How does a small helical protein cover a surface that is both oily and polar? The target, Mediator of RNA polymerase II transcription subunit 31 from Mucorales, offers a mostly helical site where leucine, methionine and phenylalanine lie among tyrosines, histidines and charged groups. All effects on binding described here are predicted from modelled structures, and neither structures nor outcomes come from experiment.

Target sequence: MTTNGDQEKNRFQIELEFIQCLSNPWYLNNLAQQQYFKDPEFINYLEYLTYWKDPEYAKFVMYPHALYFLDLLQYPQFRDYISTSENTQEVHRMQYYHWMYLRNPPRPSEDPAAAPASAQQEQQPSATSSSSAPTS

Starting 66-residue minibinder: MSETLKRAIRLSRKMRANGYSPEEADFVVEMIAKILTEYGNELLAALILFLAEAYFEDYIAYRRAQ

The two are predicted to dock like this:
């Protein structure tokens, strides 16, 4: 039933969806906690996916910062960094500040939380958000 | 002072000049400083700063194009 062209379309879509998940810091943290970064075949797969940086593929990536995370994941230092919840929260906060300003320009002293109707990608992997520790 | 920390301070100043709050701009410098002092890892600090630049320079460029 499935033709060769259909298998290539399925692979394309699977890879694209996975790449877009890389824009979620808590998804990366989960990969680390599941020990995927210890698997050399998974690391080779991340390197293989860098072909999506070519313009003919990158144009389909809805969240271009996902490709920056893919680049960072080529470094073991970043893979180790994202494996702790505190560090993941810092990356998430950086991303939150960016998205907040793109969608909802700041208003004086009114809304510390993000806008009520954030644009949605399809499913984000559920992040286990811990209550943030209020620290410096 | 490390070159990465100098770059973080420059980004923070650009952020303040382009509508980010002092809290948000200070966050970038504090995060990079923490990496440098607690992990002693200049490469990691540079990688995280690259990500911060990509996020915040995109917004700054967007606003200048308006």
């Amino acid at each position: 039933m499935t033709t060769n062209g259909d298998q290539e379309k399925n692979r394309f879509q699977i890879e694209l969806e996975f790449i877009q998940c890389l824009s979620n810091p808590w998804y990366l943290n989960n990969l680390a906690q599941q020990q995927y970064f210890k698997d050399p075949e998974f690391i080779n797969y991340l390197e293989y996916l860098t072909y999506w940086k070519d313009p003919e593929y990158a144009k389909f990536v809805m969240y271009p910062h996902a490709l920056y995370f893919l680049d960072l994941l080529q470094y073991p230092q970043f893979r180790d960094y994202i494996s702790t919840s505190e560090n993941t929260q810092e990356v998430h906060r950086m991303q939150y500040y960016h998205w907040m300003y793109l969608r909802n320009p700041p208003r004086p002293s009114e809304d510390p939380a993000a806008a009520p109707a954030s644009a949605q990608q399809e499913q984000q992997p559920s992040a286990t958000s811990s209550s943030s520790a209020p620290t410096s | 002072m490390s070159e990465t920390l100098k770059r973080a301070i420059r980004l923070s100043r650009k952020m303040r000049a382009n509508g980010y709050s002092p809290e948000e701009a200070d966050f970038v410098v504090e995060m990079i400083a923490k990496i440098l002092t607690e992990y002693g890892n200049e490469l990691l600090a540079a990688l995280i700063l690259f990500l911060a630049e990509a996020y915040f320079e995109d917004y700054i460029a967007y606003r200048r194009a308006q």

The binder meets the target mainly through its second and third helices. Binder residues discussed here are numbered 63 or lower, and target residues 65 or higher. Each design modifies the incumbent, the best design so far, and is compared with it.

## Design 1: Glu38

Q: What happens on changing Glu38 to Asp in helix 2?

A: The design scores above the start and becomes the incumbent. Neither acid keeps a steady hold on the target. Leu47 takes over from Phe50 in touching target Leu72, but the contacts do not clearly explain the gain.

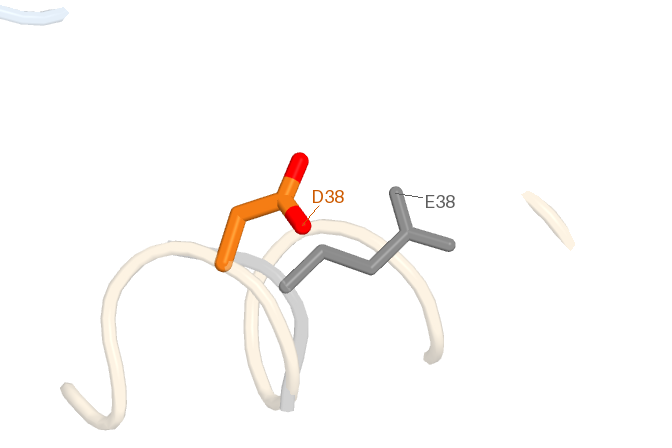
Glu38 to Asp, with the old side chain gray and the new one orange; target residues, blue in close-ups, are too distant to appear here. These views use one predicted model apiece and draw its polar contacts as dashes; the text goes by what most predictions agree on, which may be fewer bonds.

## Design 2: Asn41 and Ala54

Q: How does the binder fare with Asn41 to Asp in a loop and Ala54 to Gln in helix 3?

A: Computed binding goes up, and both substitutions are kept. Residue 41 still only grazes target Gln77. Gln54 preserves alanine's contacts with target His65 and Tyr68 and adds a hydrogen bond to Tyr68, while Phe50 regains Leu72. The amide's reach may help, though neither substitution is tested alone.

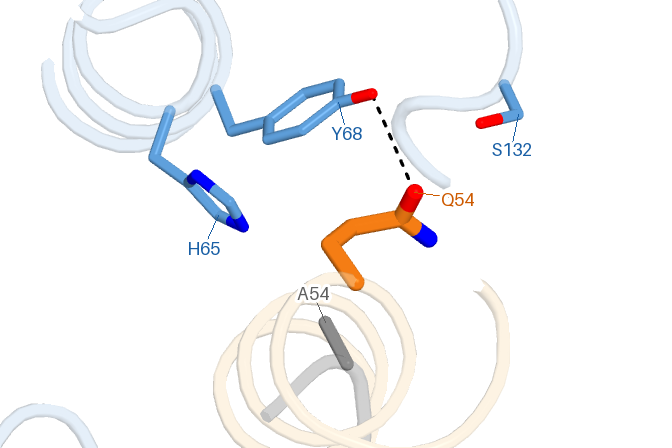
Ala54 to Gln, beside target His65 and Tyr68.

## Design 3: Ile35

Q: What does Ile35 to Trp do in helix 2?

A: It ranks far lower and is dropped. Ile35 rests against target Tyr81, whereas the variant cannot be placed reliably on the target. The indole may be too bulky, but there are no dependable new contacts to confirm this.

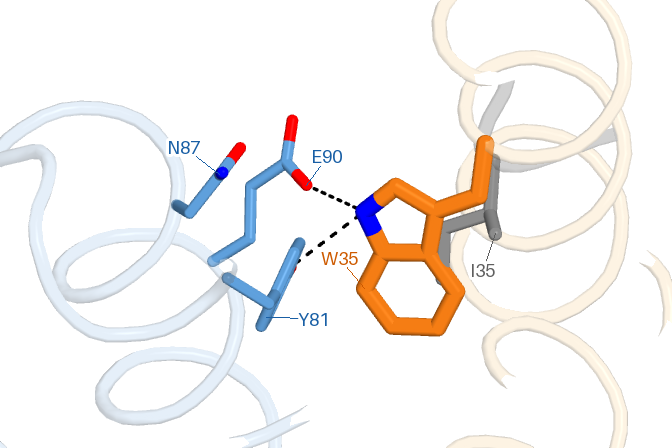
Ile35 to Trp, with target Tyr81, Asn87 and Glu90.

## Design 4: Leu47 and Phe56

Q: What follows from Leu47 to Ala with Phe56 to His, both in helix 3?

A: The pair is expected to reduce affinity greatly, so the incumbent stays. Ala47 loses leucine's contact with target Tyr75. Phe56 lies against target Met94, Tyr97 and His98, but histidine merely brushes His98, and the binder shifts. Lost hydrophobic contact at either position could be responsible.

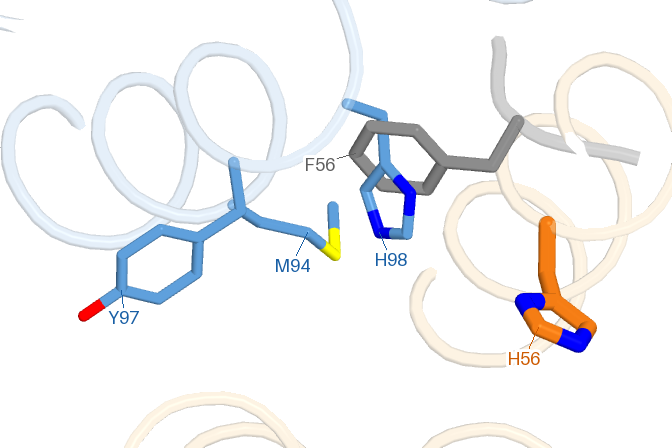
Phe56 to His, near target Met94, Tyr97 and His98.

## Design 5: Lys34 and Phe56

Q: What about Lys34 to Arg in helix 2 with Phe56 to Asp in helix 3?

A: This scores below the incumbent and is set aside. Lys34 hardly reaches target Glu86, while Arg34 forms a salt bridge with Glu90 in a shifted complex. Asp56, however, retains only a glancing contact with His98. The new ion pair probably cannot repay the loss of the aromatic ring.

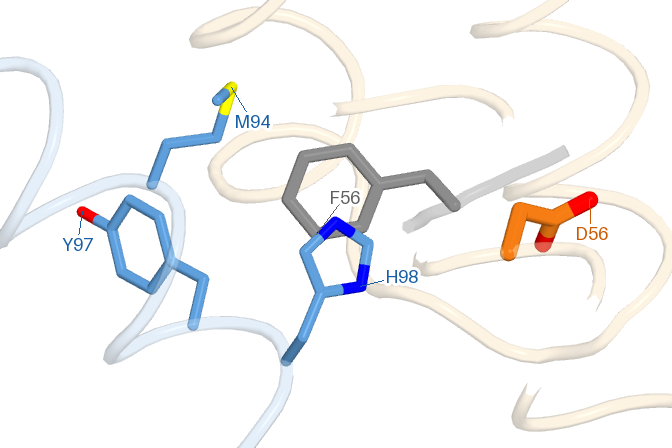
Phe56 to Asp, near target Met94, Tyr97 and His98.

## Design 6: Leu47

Q: How does Leu47 to Val fare on its own?

A: Computed binding goes down sharply, and leucine stays. Valine keeps target Tyr75 and adds Leu72, but the binder moves, separating Phe50 from Tyr68 and breaking backbone hydrogen bonds with target His65 and Tyr101. Leucine's length may set the spacing here, which would also fit the alanine result.

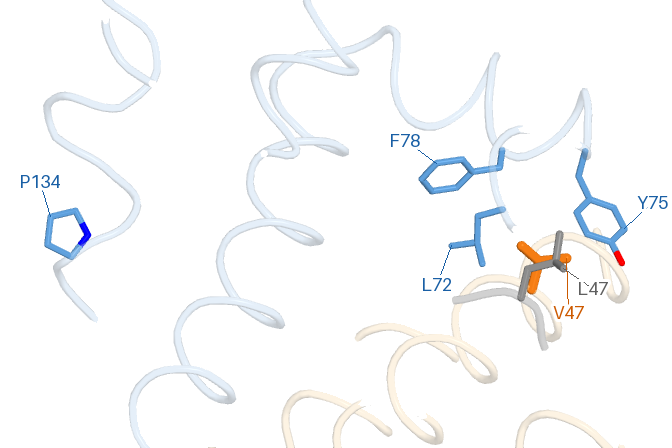
Leu47 to Val, among target Leu72, Tyr75 and Phe78.

## Design 7: Leu51 and Arg63

Q: What comes of Leu51 to Trp and Arg63 to Phe in helix 3?

A: The design is expected to be a much weaker binder and is discarded. Leu51 nestles among target Phe69, Leu72 and Met94. Tryptophan also reaches Tyr68 and Val91, but the binder is displaced and Phe50 loses its partners. Residue 63 trades target Tyr101 for Pro105. Crowding at 51 is plausible, although either substitution could contribute.

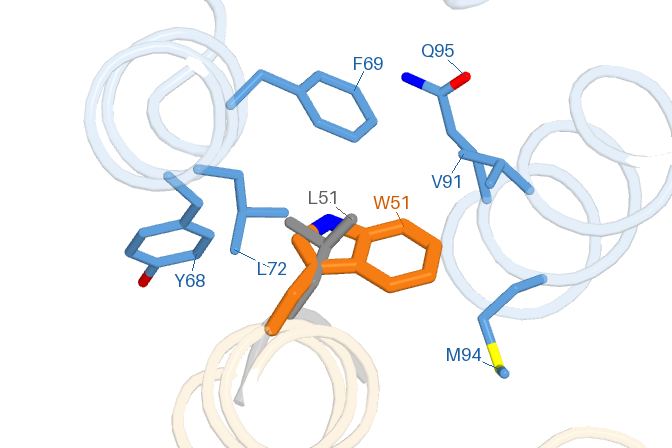
Leu51 to Trp, among target Tyr68, Phe69, Leu72, Val91 and Met94.

## Design 8: Pro22 and Leu51

Q: Where does Pro22 to Asp in helix 2, combined with Leu51 to Met, rank?

A: It ranks lower, leaving the incumbent in place. Residue 22 has no lasting target contact in either form. Met51 gains target His65 and Tyr68 but loses Met94. Flexible methionine may fill this hollow less snugly, though an effect of removing proline cannot be excluded.

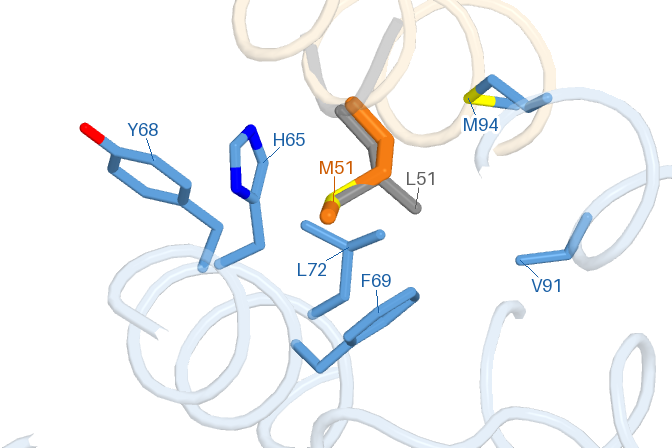
Leu51 to Met, with target His65, Tyr68, Phe69, Leu72 and Met94.

## Design 9: Phe50

Q: What is the effect of Phe50 to Arg in helix 3?

A: Computed binding is about unchanged, and the incumbent is retained. The ring's contacts with target Tyr68 and Leu72 vanish, and arginine finds no stable partner. As the binder resettles, Glu23 forms a salt bridge with target Arg93 and Glu24 a hydrogen bond with Tyr101, which may compensate.

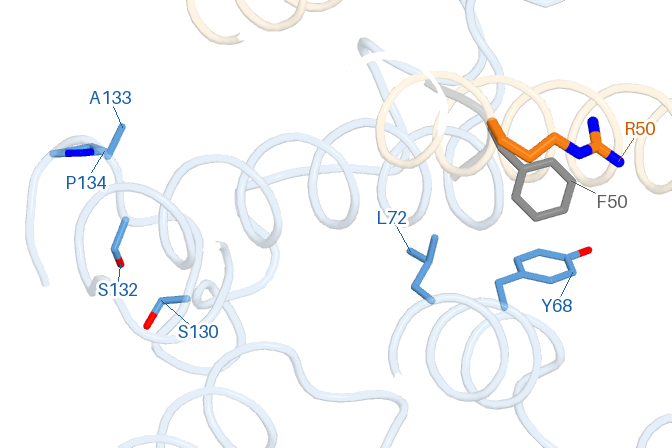
Phe50 to Arg, with target Tyr68 and Leu72.

## Design 10: Phe50 and Leu51

Q: How do Phe50 to Tyr and Leu51 to Val work out together?

A: They score far below the incumbent, and neither is kept. Tyr50 holds target Tyr68 but not Leu72. Val51 touches the same residues as leucine, yet backbone hydrogen bonds to target His65 and Tyr101 disappear elsewhere. Valine's shorter reach and lower helix propensity may matter, but its share is not isolated.

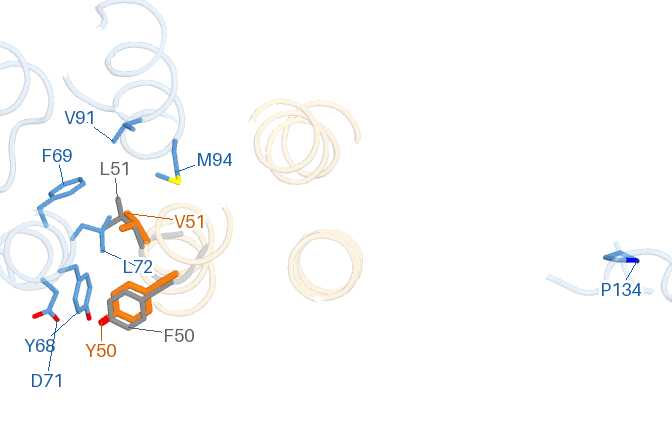
Phe50 to Tyr and Leu51 to Val, with target Tyr68, Phe69, Leu72 and Met94.

## Design 11: Glu24 and Leu44

Q: What results from Glu24 to Asp in helix 2 and Leu44 to Tyr in helix 3?

A: Predicted affinity falls steeply, so both are dropped. Residue 24 exchanges contact with target Tyr97 for a hydrogen bond to Tyr101. Tyr44 keeps target Tyr81 but leaves Gln77 and bonds to the backbone of Glu90. Accommodating the larger ring may cause the accompanying shift, in which Ala52 parts from Met94.

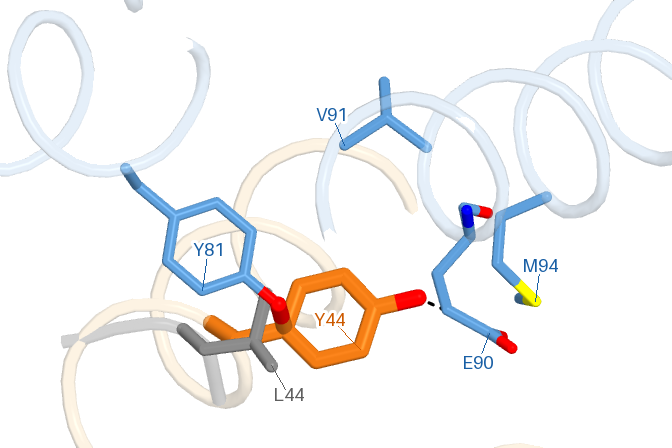
Leu44 to Tyr, near target Tyr81 and Glu90, with the old binder overlaid on the new pose.

## Design 12: Asn18 and Met31

Q: What happens with Asn18 to Trp in helix 1 and Met31 to Leu in helix 2?

A: The design ranks about level with the incumbent, which stays. Residue 18 loses its backbone hydrogen bond to target Tyr101, and residue 31 moves from Met94 to Glu90. In the shifted complex, Gly19 and Glu24 bond to Tyr101 instead, perhaps offsetting the losses.

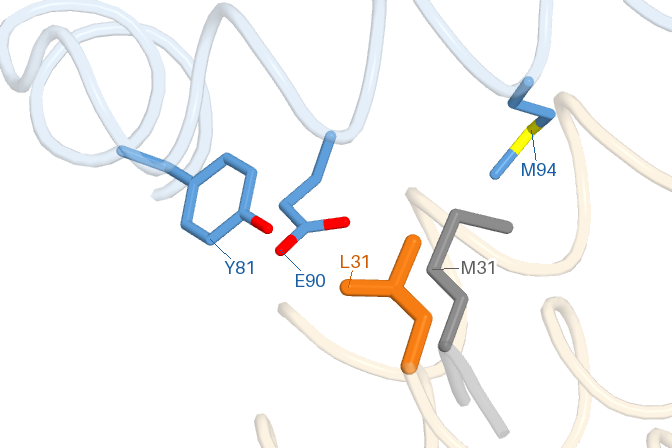
Met31 to Leu, with target Tyr81, Glu90 and Met94.

## Design 13: Gly19 and Ile35

Q: How does the binder respond to Gly19 to Ile in a loop plus Ile35 to Val in helix 2?

A: It scores far lower, and the pair is rejected. In the incumbent, Gly19 skims target Tyr101 and Pro106, and Ile35 meets Tyr81. The variant has no trustworthy modelled placement, so contacts cannot explain the result. The turn may need glycine's flexibility, or position 35 may need isoleucine's shape.

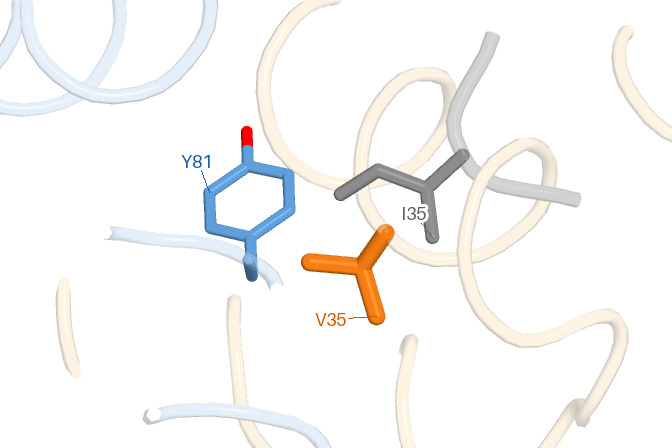
Ile35 to Val, beside target Tyr81, with the variant overlaid on the earlier design's pose.

## Design 14: Glu24 and Tyr55

Q: What do Glu24 to Gln in helix 2 and Tyr55 to Phe in helix 3 bring?

A: They are expected to enhance affinity, making this the new incumbent. Gln24 still leans on target Tyr97. Phe55 gives up hydrogen bonds with target Gln95 and His98 but keeps all the ring's neighbours and adds Tyr68. The binder shifts, bringing Tyr20 against His98 and Met31 against Glu90 and Val91. Burying one less hydroxyl or removing a charge could each help; the pairing leaves the credit undecided.

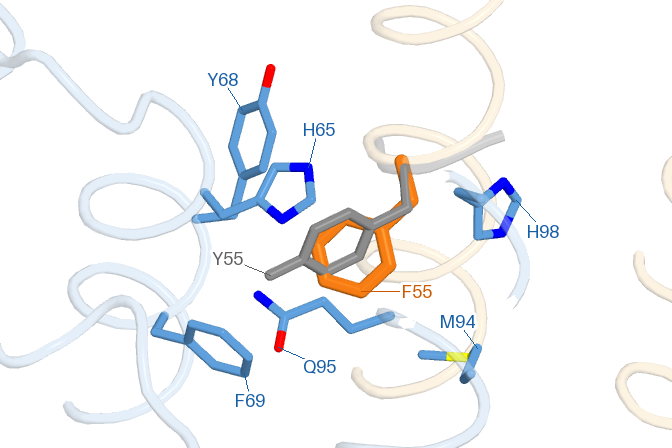
Tyr55 to Phe, among target His65, Tyr68, Phe69, Met94, Gln95 and His98, with the old binder overlaid on the new pose.

## Design 15: Leu43

Q: What does Leu43 to Glu do in helix 3?

A: Predicted binding hardly moves, so leucine remains. A nonpolar contact with target Tyr75 gives way to a hydrogen bond with Gln77, suggesting that this position accepts either chemistry.

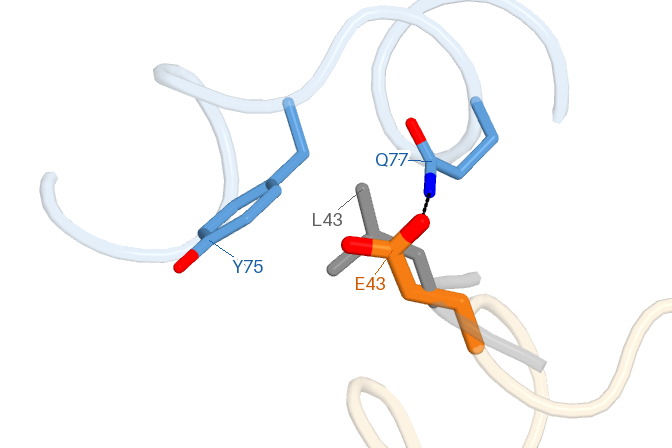
Leu43 to Glu, beside target Tyr75 and Gln77.

## Design 16: Glu23 and Tyr59

Q: How does Glu23 to Asp in helix 2 fare alongside Tyr59 to Gly in helix 3?

A: The design roughly ties with the incumbent and is not adopted. Asp23 loses the salt bridge to target Arg93 and the hydrogen bond to Tyr97, and Gly59 only skims Leu102, where tyrosine rests. A new backbone hydrogen bond between Phe55 and target His98, and contact between Phe56 and Met94, may balance this.

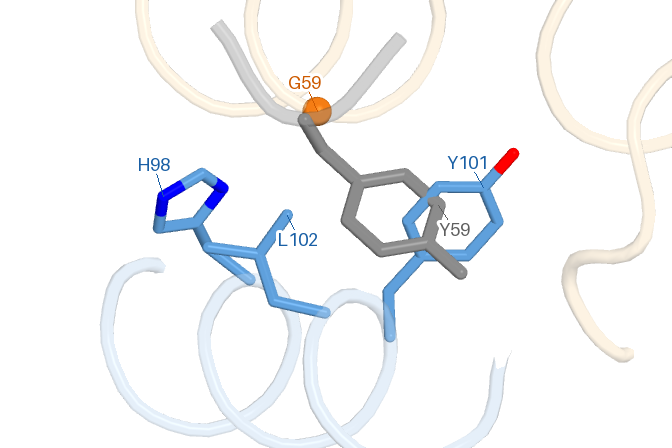
Tyr59 to Gly, near target His98, Tyr101 and Leu102, with the old binder overlaid on the new pose.

## What the target asks of a binder

Design 14 is the overall best, ranking far above the start with a confidently predicted interface. It carries Glu24 to Gln, Glu38 to Asp, Asn41 to Asp, Ala54 to Gln and Tyr55 to Phe.

Final sequence: MSETLKRAIRLSRKMRANGYSPEQADFVVEMIAKILTDYGDELLAALILFLAEQFFEDYIAYRRAQ

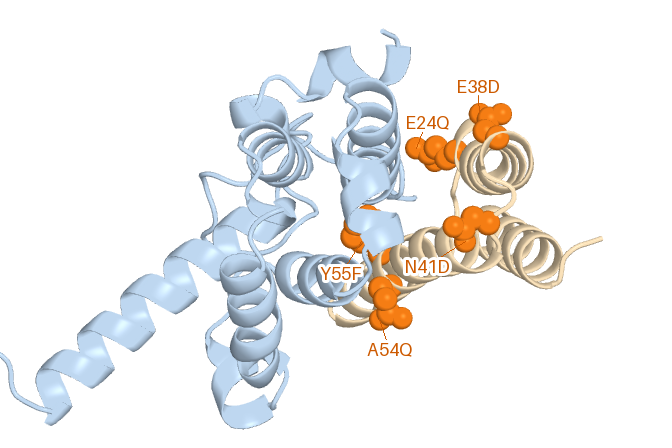
The final complex, with the target pale blue, the binder pale orange and side chains that differ from the start as orange spheres.

The predictions favor a closely fitted hydrophobic face on helix 3. Leu51 and Phe55 sit around target Phe69 and Met94, while Leu44, Leu47 and Ile48 cover the stretch from Leu72 to Tyr81. Helix 2 adds Phe27 against target Met94 and Tyr97, and Ile35 against Tyr81. Around this core, the favored combination has neutral amides at 24 and 54 and aspartates at 38 and 41. Positions 43 and 50 tolerate a charged side chain, and the paired changes at 18 and 31, or 23 and 59, make little net difference.

The predictions argue most directly against shortening Leu47 or placing tryptophan at 35. Paired substitutions also caution against reshaping Leu51, enlarging Leu44 or Gly19, and making Phe56 polar. On this surface, they favor preserving the fit of the nonpolar side chains over simply adding contacts or hydrogen bonds.